Substitutions in a nanobody directed at a Clostridium chauvoei HTH protein

The target is an HTH domain-containing protein from Clostridium chauvoei.

Target sequence: MTGRVLIILRILSDKKIHTLEELSYKSEIPSSTIRRYINSFKDFGVEIESTRGPYGGYILKKFYYM

Starting nanobody, numbered sequentially along the chain: QVQLVESGGGLVQAGGSLRLSCAASGRTSDIVKMGWFRQAQGKEREFVATIITISGRTYYTNSVKGRFTISRDDATNTVYLQMNSLKPEDTAIYYCAATLLYYDDDTGRIVGETYWGQGTQVTVSS

In silico complex, binder last:
């Protein structure tokens, strides 16, 4: 079993743009929960960028570790 | 919340090989990376190798590249360090480490925490 935060990071690991709806569908995690995770990633040092527009989404730029 | 059990250390002649193992138990679903550090007598603990669980990507310190290989068995949450072409400079206590990454619903924050094994001695004789 893989933790919910790690599932989201795994999907983003291909370094491509993923919409919130796509992330929710693939992970089976509610969109509101995913949004909270992404907001918290910046404080933890995971670099995720948001893109705007009807095809916007999230893209992982850098994943730091300790 | 995570326990790490290391094995495989010992005495080996220079040029020889050893394979270290580290089995994780407990809250293993939140492990984002596992790896190895080492500490030689009189020195600070230094990074050796790590593997990222979600991508399989590996990283090594320069002095072990080409000689050491880290790998992981997802089914058993066990990480391995295959150490080839061993040198006296590789003599150290080797520590397994696991870093957990999870979201704490109560605080609304991502938590990162690293757990350590007890260490296993590797001694390389010339």
């Amino acid at each position: 079993m893989t933790g919910r935060v790690l599932i989201i990071l795994r999907i983003l690991s291909d370094k491509k743009i993923h919409t919130l709806e796509e992330l929710s569908y693939k992970s089976e995690i509610p969109s509101s929960t995913i949004r909270r995770y992404i907001n918290s990633f910046k404080d933890f040092g995971v670099e995720i960028e948001s893109t705007r527009g009807p095809y916007g989404g999230y893209i992982l730029k850098k994943f730091y570790y300790m | 919340q995570v326990q790490l059990v290391e094995s495989g250390g010992g005495l080996v002649q220079a040029g020889g090989s050893l394979r270290l193992s580290c089995a994780a138990s407990g809250r293993t679903s939140d492990i984002v990376k596992m790896g190895w550090f080492r500490q030689a007598q009189g020195k600070e603990r230094e990074f050796v190798a790590t593997i990222i669980t979600i991508s399989g990507r590996t990283y090594y310190t320069n002095s072990v590249k080409g000689r050491f290989t880290i790998s992981r068995d997802d089914a058993t949450n066990t990480v391995y360090l295959q150490m080839n072409s061993l040198k006296p400079e590789d003599t150290a206590i080797y520590y397994c480490a696991a870093t957990l990454l999870y979201y704490d619903d109560d605080t609304g924050r991502i938590v990162g925490e690293t757990y350590w094994g007890q260490g296993t001695q590797v001694t390389v004789s010339s």

All structures and binding outcomes here are computed predictions, not laboratory measurements.

Mutant 1. L101R replaces a CDR3 leucine that sits against target V5, L6, F44 and F63. The mutant ranks far lower than the starting design, which remains the current lead. No reliable binding position emerges, probably because a long, charged side chain is costly to bury among nonpolar residues.

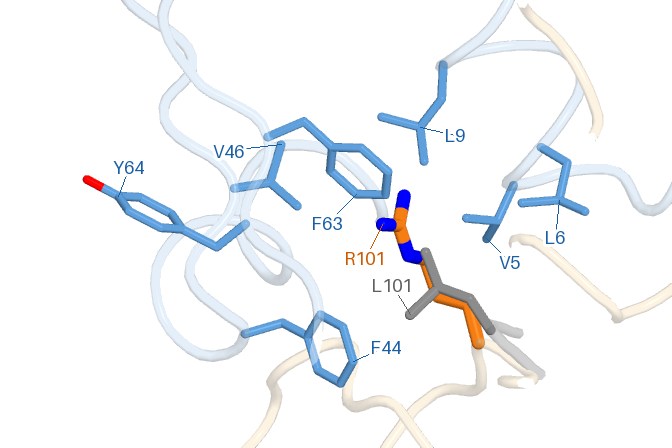
L101R laid onto the starting pose, with the old side chain gray, the new one orange and target residues, including V5, L6, F44 and F63, blue. Throughout, dashed lines are the polar contacts of just the one model drawn; the text goes by what most predictions agree on, which may be fewer bonds.

Mutant 2. Y59G removes a CDR2 tyrosine that has no consistent contact with the target. Predicted binding is essentially unchanged, and the substitution is not kept. Glycine makes no stable contact either, suggesting that the ring contributes little in this design.

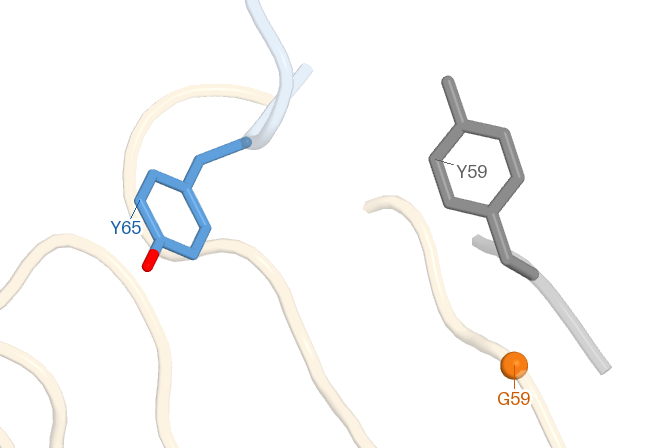
Y59G shown with target Y65.

Mutant 3. S55T adds a methyl group to a CDR2 serine with no regular partner on the target. Predicted binding is improved, and the mutant becomes the current lead. T55 just grazes target S13. So light a contact hardly explains the gain, although the branched side chain may also steady the loop.

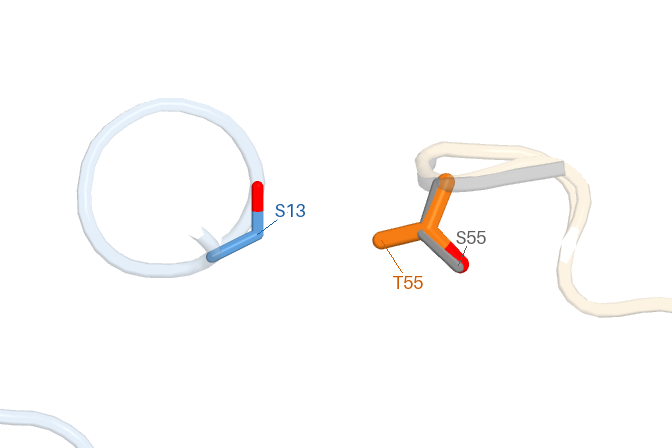
S55T shown with target S13.

Mutant 4. S29Y/G112W enlarges two small residues. In CDR1, S29 rests on target T2 and forms a backbone hydrogen bond with target G3, while G112 in CDR3 brushes target F44. The mutant is predicted to bind much more weakly and is discarded. Its placement is uncertain. Either new ring could crowd the interface, and their effects cannot be separated.

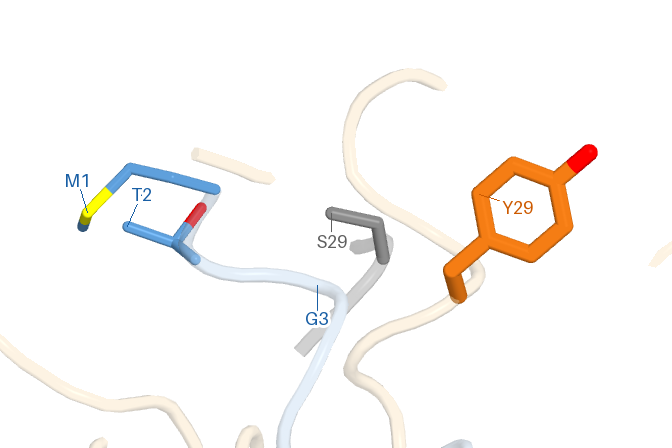
S29Y shown with target M1, T2 and G3.

Mutant 5. K33L/R57Y removes two positive charges. K33 in CDR1 hydrogen-bonds to the backbone of target Y65, and R57 in CDR2 has no persistent contact. Predicted binding is sharply reduced, so the current lead stands. L33 lies against Y65 without the hydrogen bond, and Y57 finds no partner. The lost bond or the altered charge may be responsible.

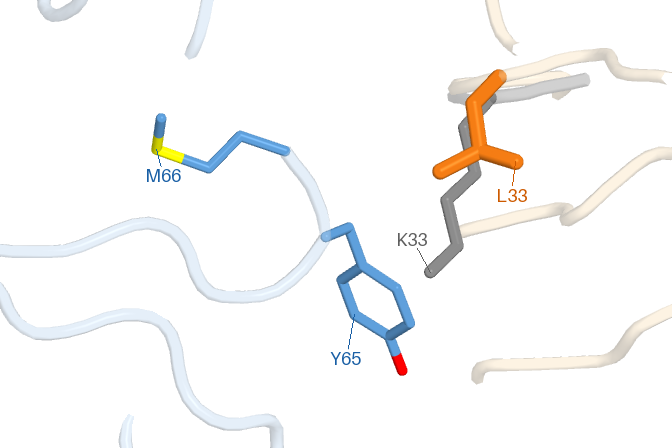
K33L shown with target Y65 and M66.

Mutant 6. L101P/Y103R changes CDR3 where L101 meets target V5, L6, F44 and F63, and Y103 lies against target R36 and Y37. The pair is expected to hurt binding severely and is dropped. No dependable complex is obtained. Proline could distort the loop and reduce nonpolar packing, while arginine could be repelled by target R36.

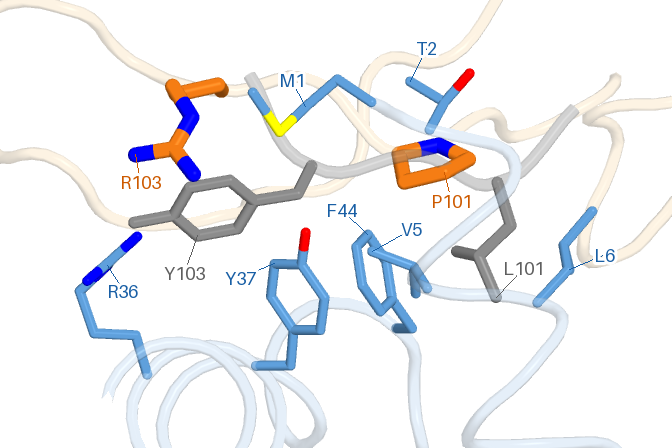
L101P/Y103R shown with target V5, L6, R36, Y37 and F44.

Mutant 7. R109P/I110L alters adjacent CDR3 residues. R109 forms a salt bridge with target D43, and I110 nestles against target V5, S40, F41 and F44. This mutant ranks far below the current lead and cannot be placed with confidence. Proline removes the charge and constrains the backbone, while leucine branches differently from isoleucine, so either could disturb the fit.

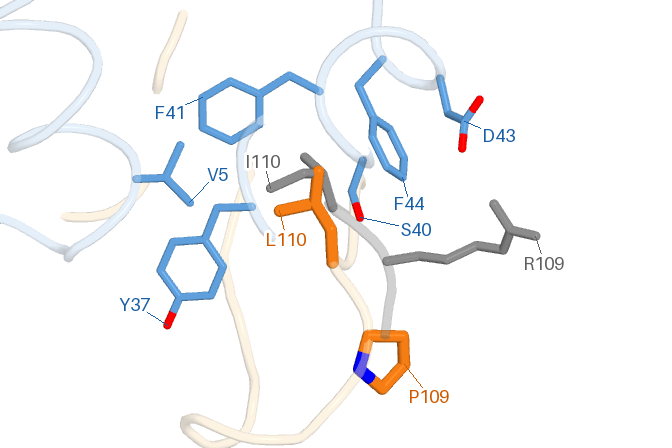
R109P/I110L shown with target V5, S40, F41, D43 and F44.

Mutant 8. T50M/I54F acts on CDR2, where T50 has no lasting target contact and I54 leans on L9 and R10 in a target helix. Predicted binding is greatly reduced, and neither substitution is kept. M50 reaches target Y65, and F54 adds target L6 and F63. However, binder V32 loses target L6, and binder L101 loses target V5 and L6. The added bulk appears to make new contacts at the expense of existing ones.

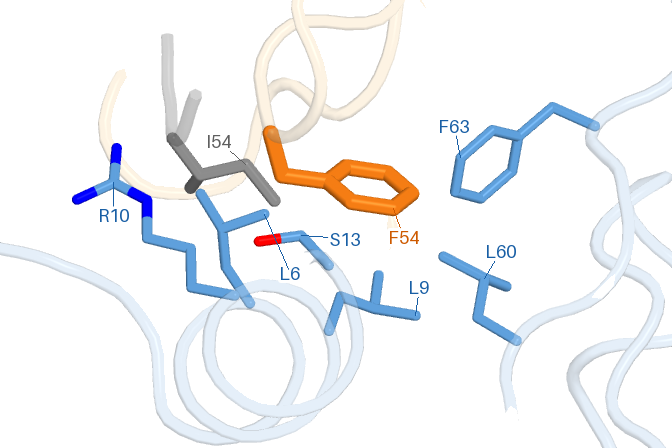
I54F shown with target L6, L9, R10 and F63.

Mutant 9. Y103F takes the hydroxyl off the CDR3 ring that lies against target R36 and Y37. The mutant ranks about level with the current lead, which is retained. F103 keeps the same partners, so the hydroxyl seems dispensable.

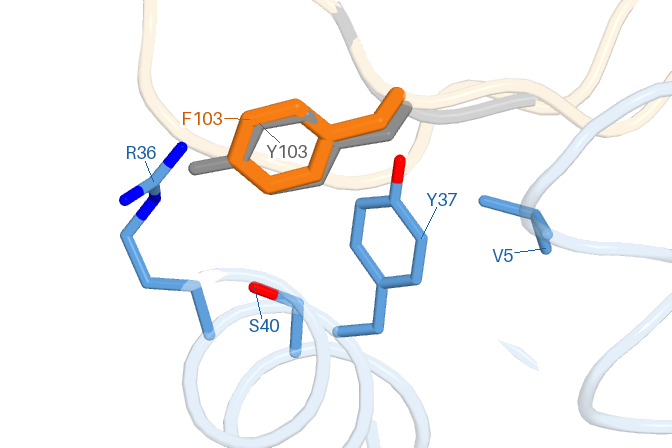
Y103F shown with target R36, Y37 and S40.

Mutant 10. G112S gives a small polar side chain to the CDR3 glycine that lightly touches target F44. The mutant is predicted to bind more tightly and becomes the current lead, retaining S55T. S112 fits against target F44 and Y65 and hydrogen-bonds to Y65, which binder I52 now also contacts. Serine probably fills a small gap while giving the tyrosine a polar partner.

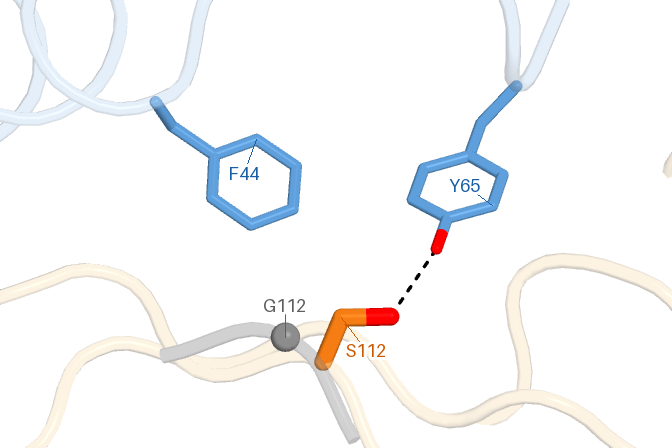
G112S shown with target F44 and Y65.

Mutant 11. D30N/S112R neutralizes a CDR1 aspartate that skims target G3 and L6, and replaces the serine that engages target F44 and Y65. The mutant ranks much lower and is set aside. N30 keeps the same faint contacts, whereas R112 retains F44 but loses both packing and hydrogen bonding with Y65. That loss is a plausible cause, though an effect of D30N cannot be excluded.

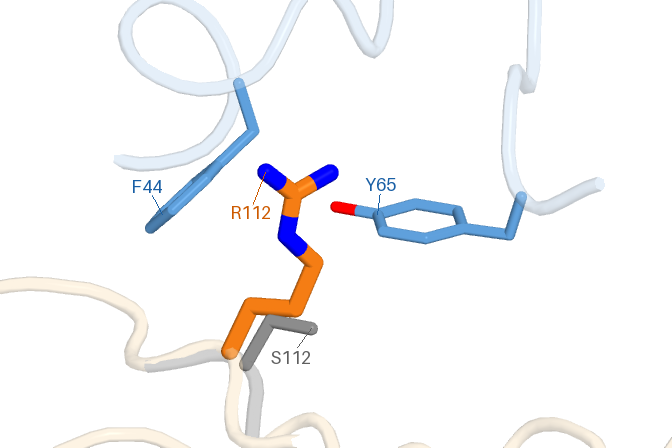
S112R shown with target F44 and Y65.

Mutant 12. Y59F/I110E changes Y59, which in the current lead hydrogen-bonds to the backbone of target M66, and I110, which covers target V5, S40, F41 and F44. Predicted binding falls steeply, and the pair is rejected. No trustworthy binding arrangement is found. Burying glutamate on a largely nonpolar patch is probably costly, although phenylalanine also lacks the hydroxyl of Y59.

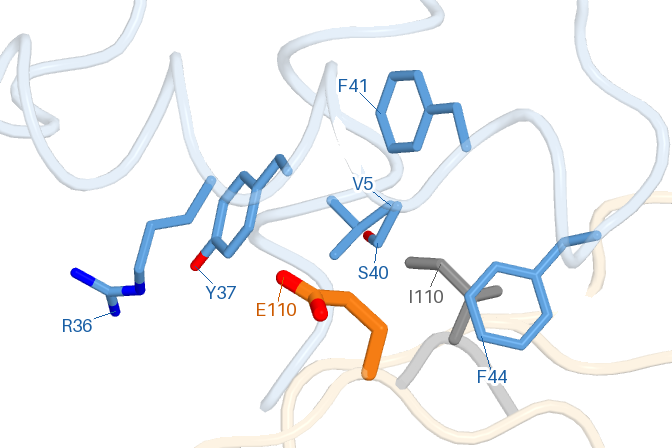
I110E shown with target V5, S40, F41 and F44.

Mutant 13. T99V exchanges a hydroxyl for a methyl group at a CDR3 position resting on target Y65. Predicted binding is about the same, and threonine stays. V99 still meets Y65, although binder I52 no longer does. The similar shapes of valine and threonine may explain the tolerance.

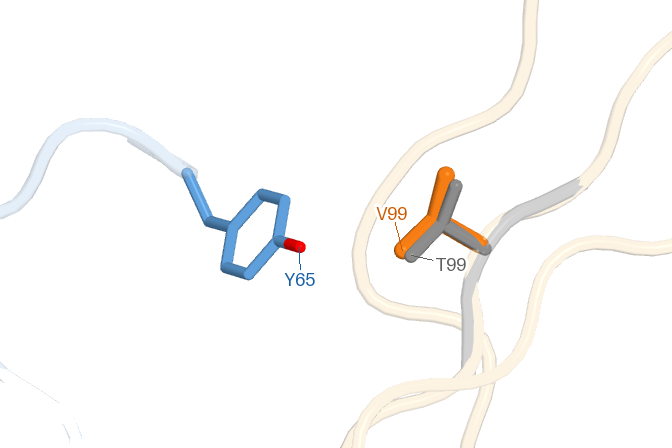
T99V shown with target Y65.

Mutant 14. Y103M/I110Y replaces Y103, now against target Y37 and S40, and I110, against target V5, S40, F41 and F44. The combination is predicted to bind far more weakly than the current lead. M103 contacts target R36 and Y37, while Y110 keeps the isoleucine's partners and adds packing and a hydrogen bond to the backbone of target Y37. Binder G108, however, loses its backbone hydrogen bond to target S40, suggesting that the loop seats less well despite the added contacts.

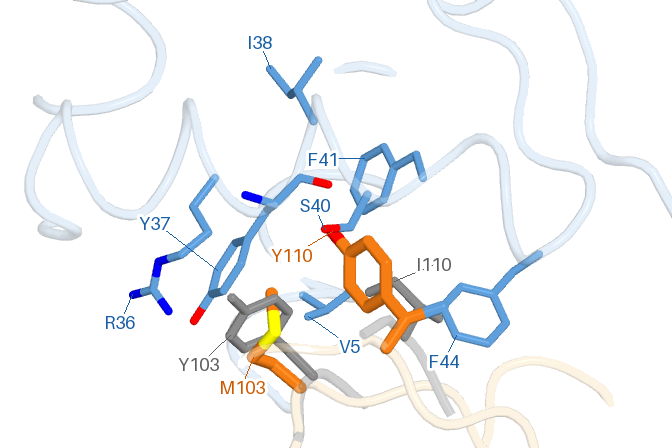
Y103M/I110Y shown with target R36, Y37, S40, F41 and F44.

Mutant 15. V32L/Y59R lengthens a CDR1 valine touching target L6 and Y65, and replaces the tyrosine bonded to the backbone of target M66. The mutant ranks higher, and both substitutions join the current lead. L32 extends to target F63 and M66 as well, R59 has no stable partner, and binder K33 and I52 stop packing against target Y65. Fuller nonpolar coverage by leucine may outweigh the losses, but neither substitution is tested alone.

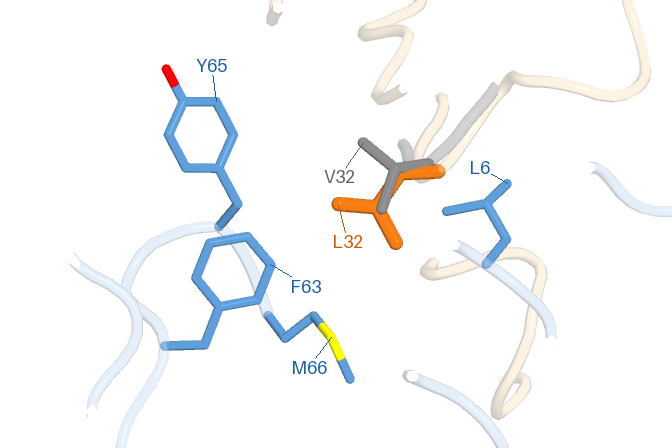
V32L shown with target L6, F63, Y65 and M66.

Mutant 16. L101V/Y102W shortens L101, which contacts target L6, F44 and F63, and enlarges its CDR3 neighbor Y102, which grazes target V5. Predicted binding is reduced, so the current lead is unchanged. V101 reaches only F44, W102 still just skims V5, and binder L32 and I54 lose target M66. Valine may be too short to span the patch, though tryptophan could contribute too.

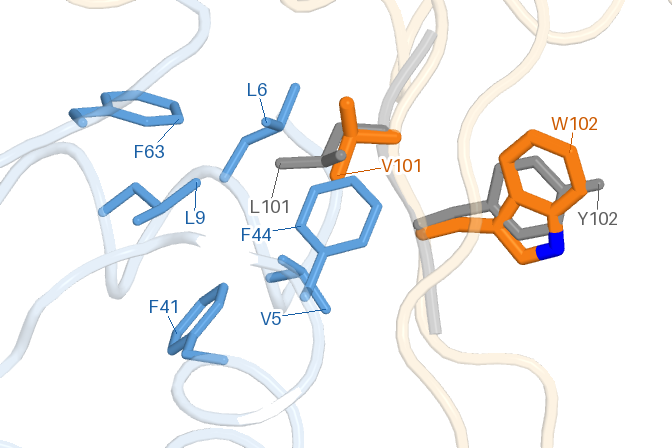
L101V/Y102W shown with target V5, L6, F44 and F63.

Mutant 17. S29I/L32A alters CDR1, where S29 engages target T2 and G3, and L32 spans target L6, F63, Y65 and M66. The mutant ranks far lower and is not carried forward. The nanobody shifts: the I29 backbone bonds to target R10 instead, and A32 retains only L6 and Y65. Some contacts form elsewhere, but binder L101 loses target F63 and binder S112 loses its packing against target Y65. Removing the leucine's bulk may permit this rearrangement, although S29I could share responsibility.

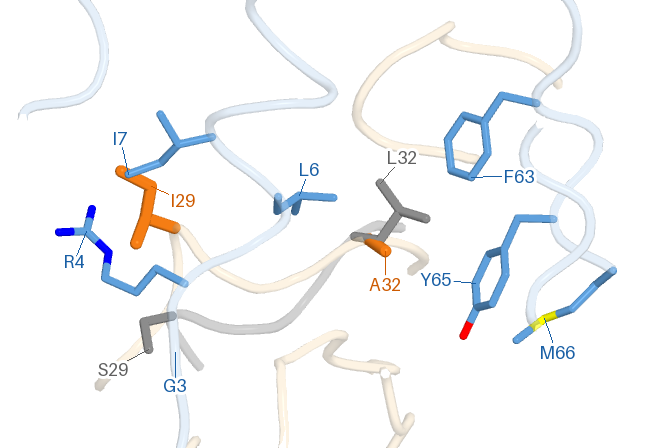
S29I/L32A shown with target G3, L6, F63, Y65 and M66.

Mutant 18. Y102I puts a branched aliphatic residue in place of the CDR3 tyrosine that only brushes target V5. The substitution is expected to hurt binding greatly and is dropped. I102 meets target T2, while binder S29 loses T2 and its bond to target G3, and binder L32 loses target L6. New contacts from binder T55 and Y103 do not compensate. The tyrosine may therefore help position the loops despite its slight direct contact.

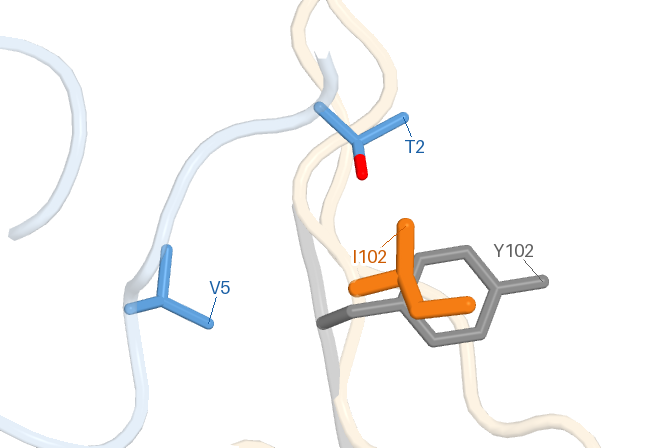
Y102I shown with target T2 and V5.

Mutant 19. S29R introduces a long, charged side chain at the CDR1 serine that adjoins target T2 and bonds to target G3. Predicted binding is virtually unchanged, and serine is kept. R29 preserves these interactions and also touches target M1. The hydrogen bond joins two backbones, which probably explains why so different a side chain is accepted.

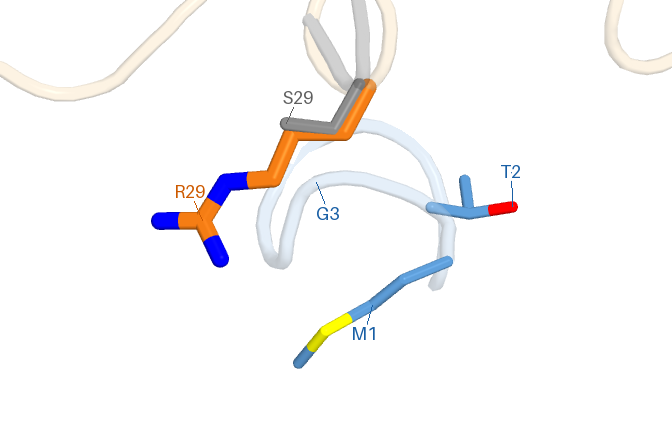
S29R shown with target M1, T2 and G3.

The best design overall is mutant 15, which carries V32L/S55T/Y59R/G112S. It ranks far higher than the starting nanobody, and its interface is predicted with confidence.

Final sequence: QVQLVESGGGLVQAGGSLRLSCAASGRTSDILKMGWFRQAQGKEREFVATIITITGRTRYTNSVKGRFTISRDDATNTVYLQMNSLKPEDTAIYYCAATLLYYDDDTGRIVSETYWGQGTQVTVSS

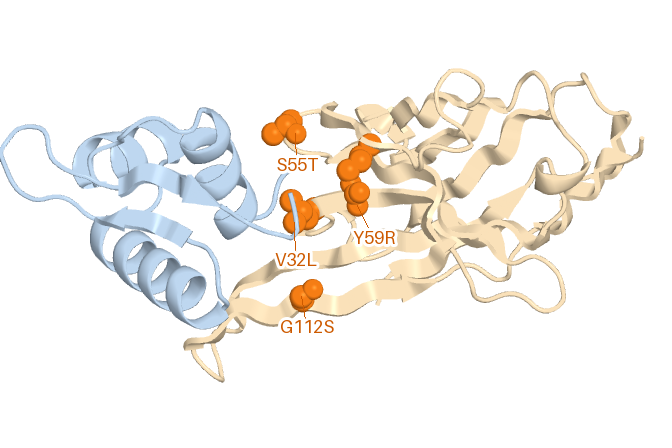
The final complex, with the target pale blue, the binder pale orange and the side chains that differ from the start as orange spheres.

The predictions favor a binder that covers the target's nonpolar surface, formed by helical V5, L6, L9, F41 and F44 and loop residues F63, Y65 and M66, with medium-sized aliphatic side chains. Binder L32, I54, L101 and I110 carry this packing, supported by I52 against target M66. Mutants that put charge at 101 or 110, shrink 32 or 101, or place aromatic rings at 54 or 110 all rank lower. Even I110L appears in a much lower-ranking mutant, although of these changes only L101R is tested alone.

Around this core, the predictions favor a small hydrogen-bonding serine at binder position 112, beside target F44 and Y65, and threonine at 55. They accept tyrosine or phenylalanine at 103, threonine or valine at 99, and serine or arginine at 29, while position 59 appears permissive. They also favor keeping binder Y102 and the backbone hydrogen bonds from binder S29 to target G3 and from binder G108 to target S40. On the less certain evidence of paired substitutions, they disfavor proline at 101 or 109, bulky residues at 112, and removing the charges at 33 and 57 together. Extra contacts are not expected to help when they displace those already holding the loops against the target.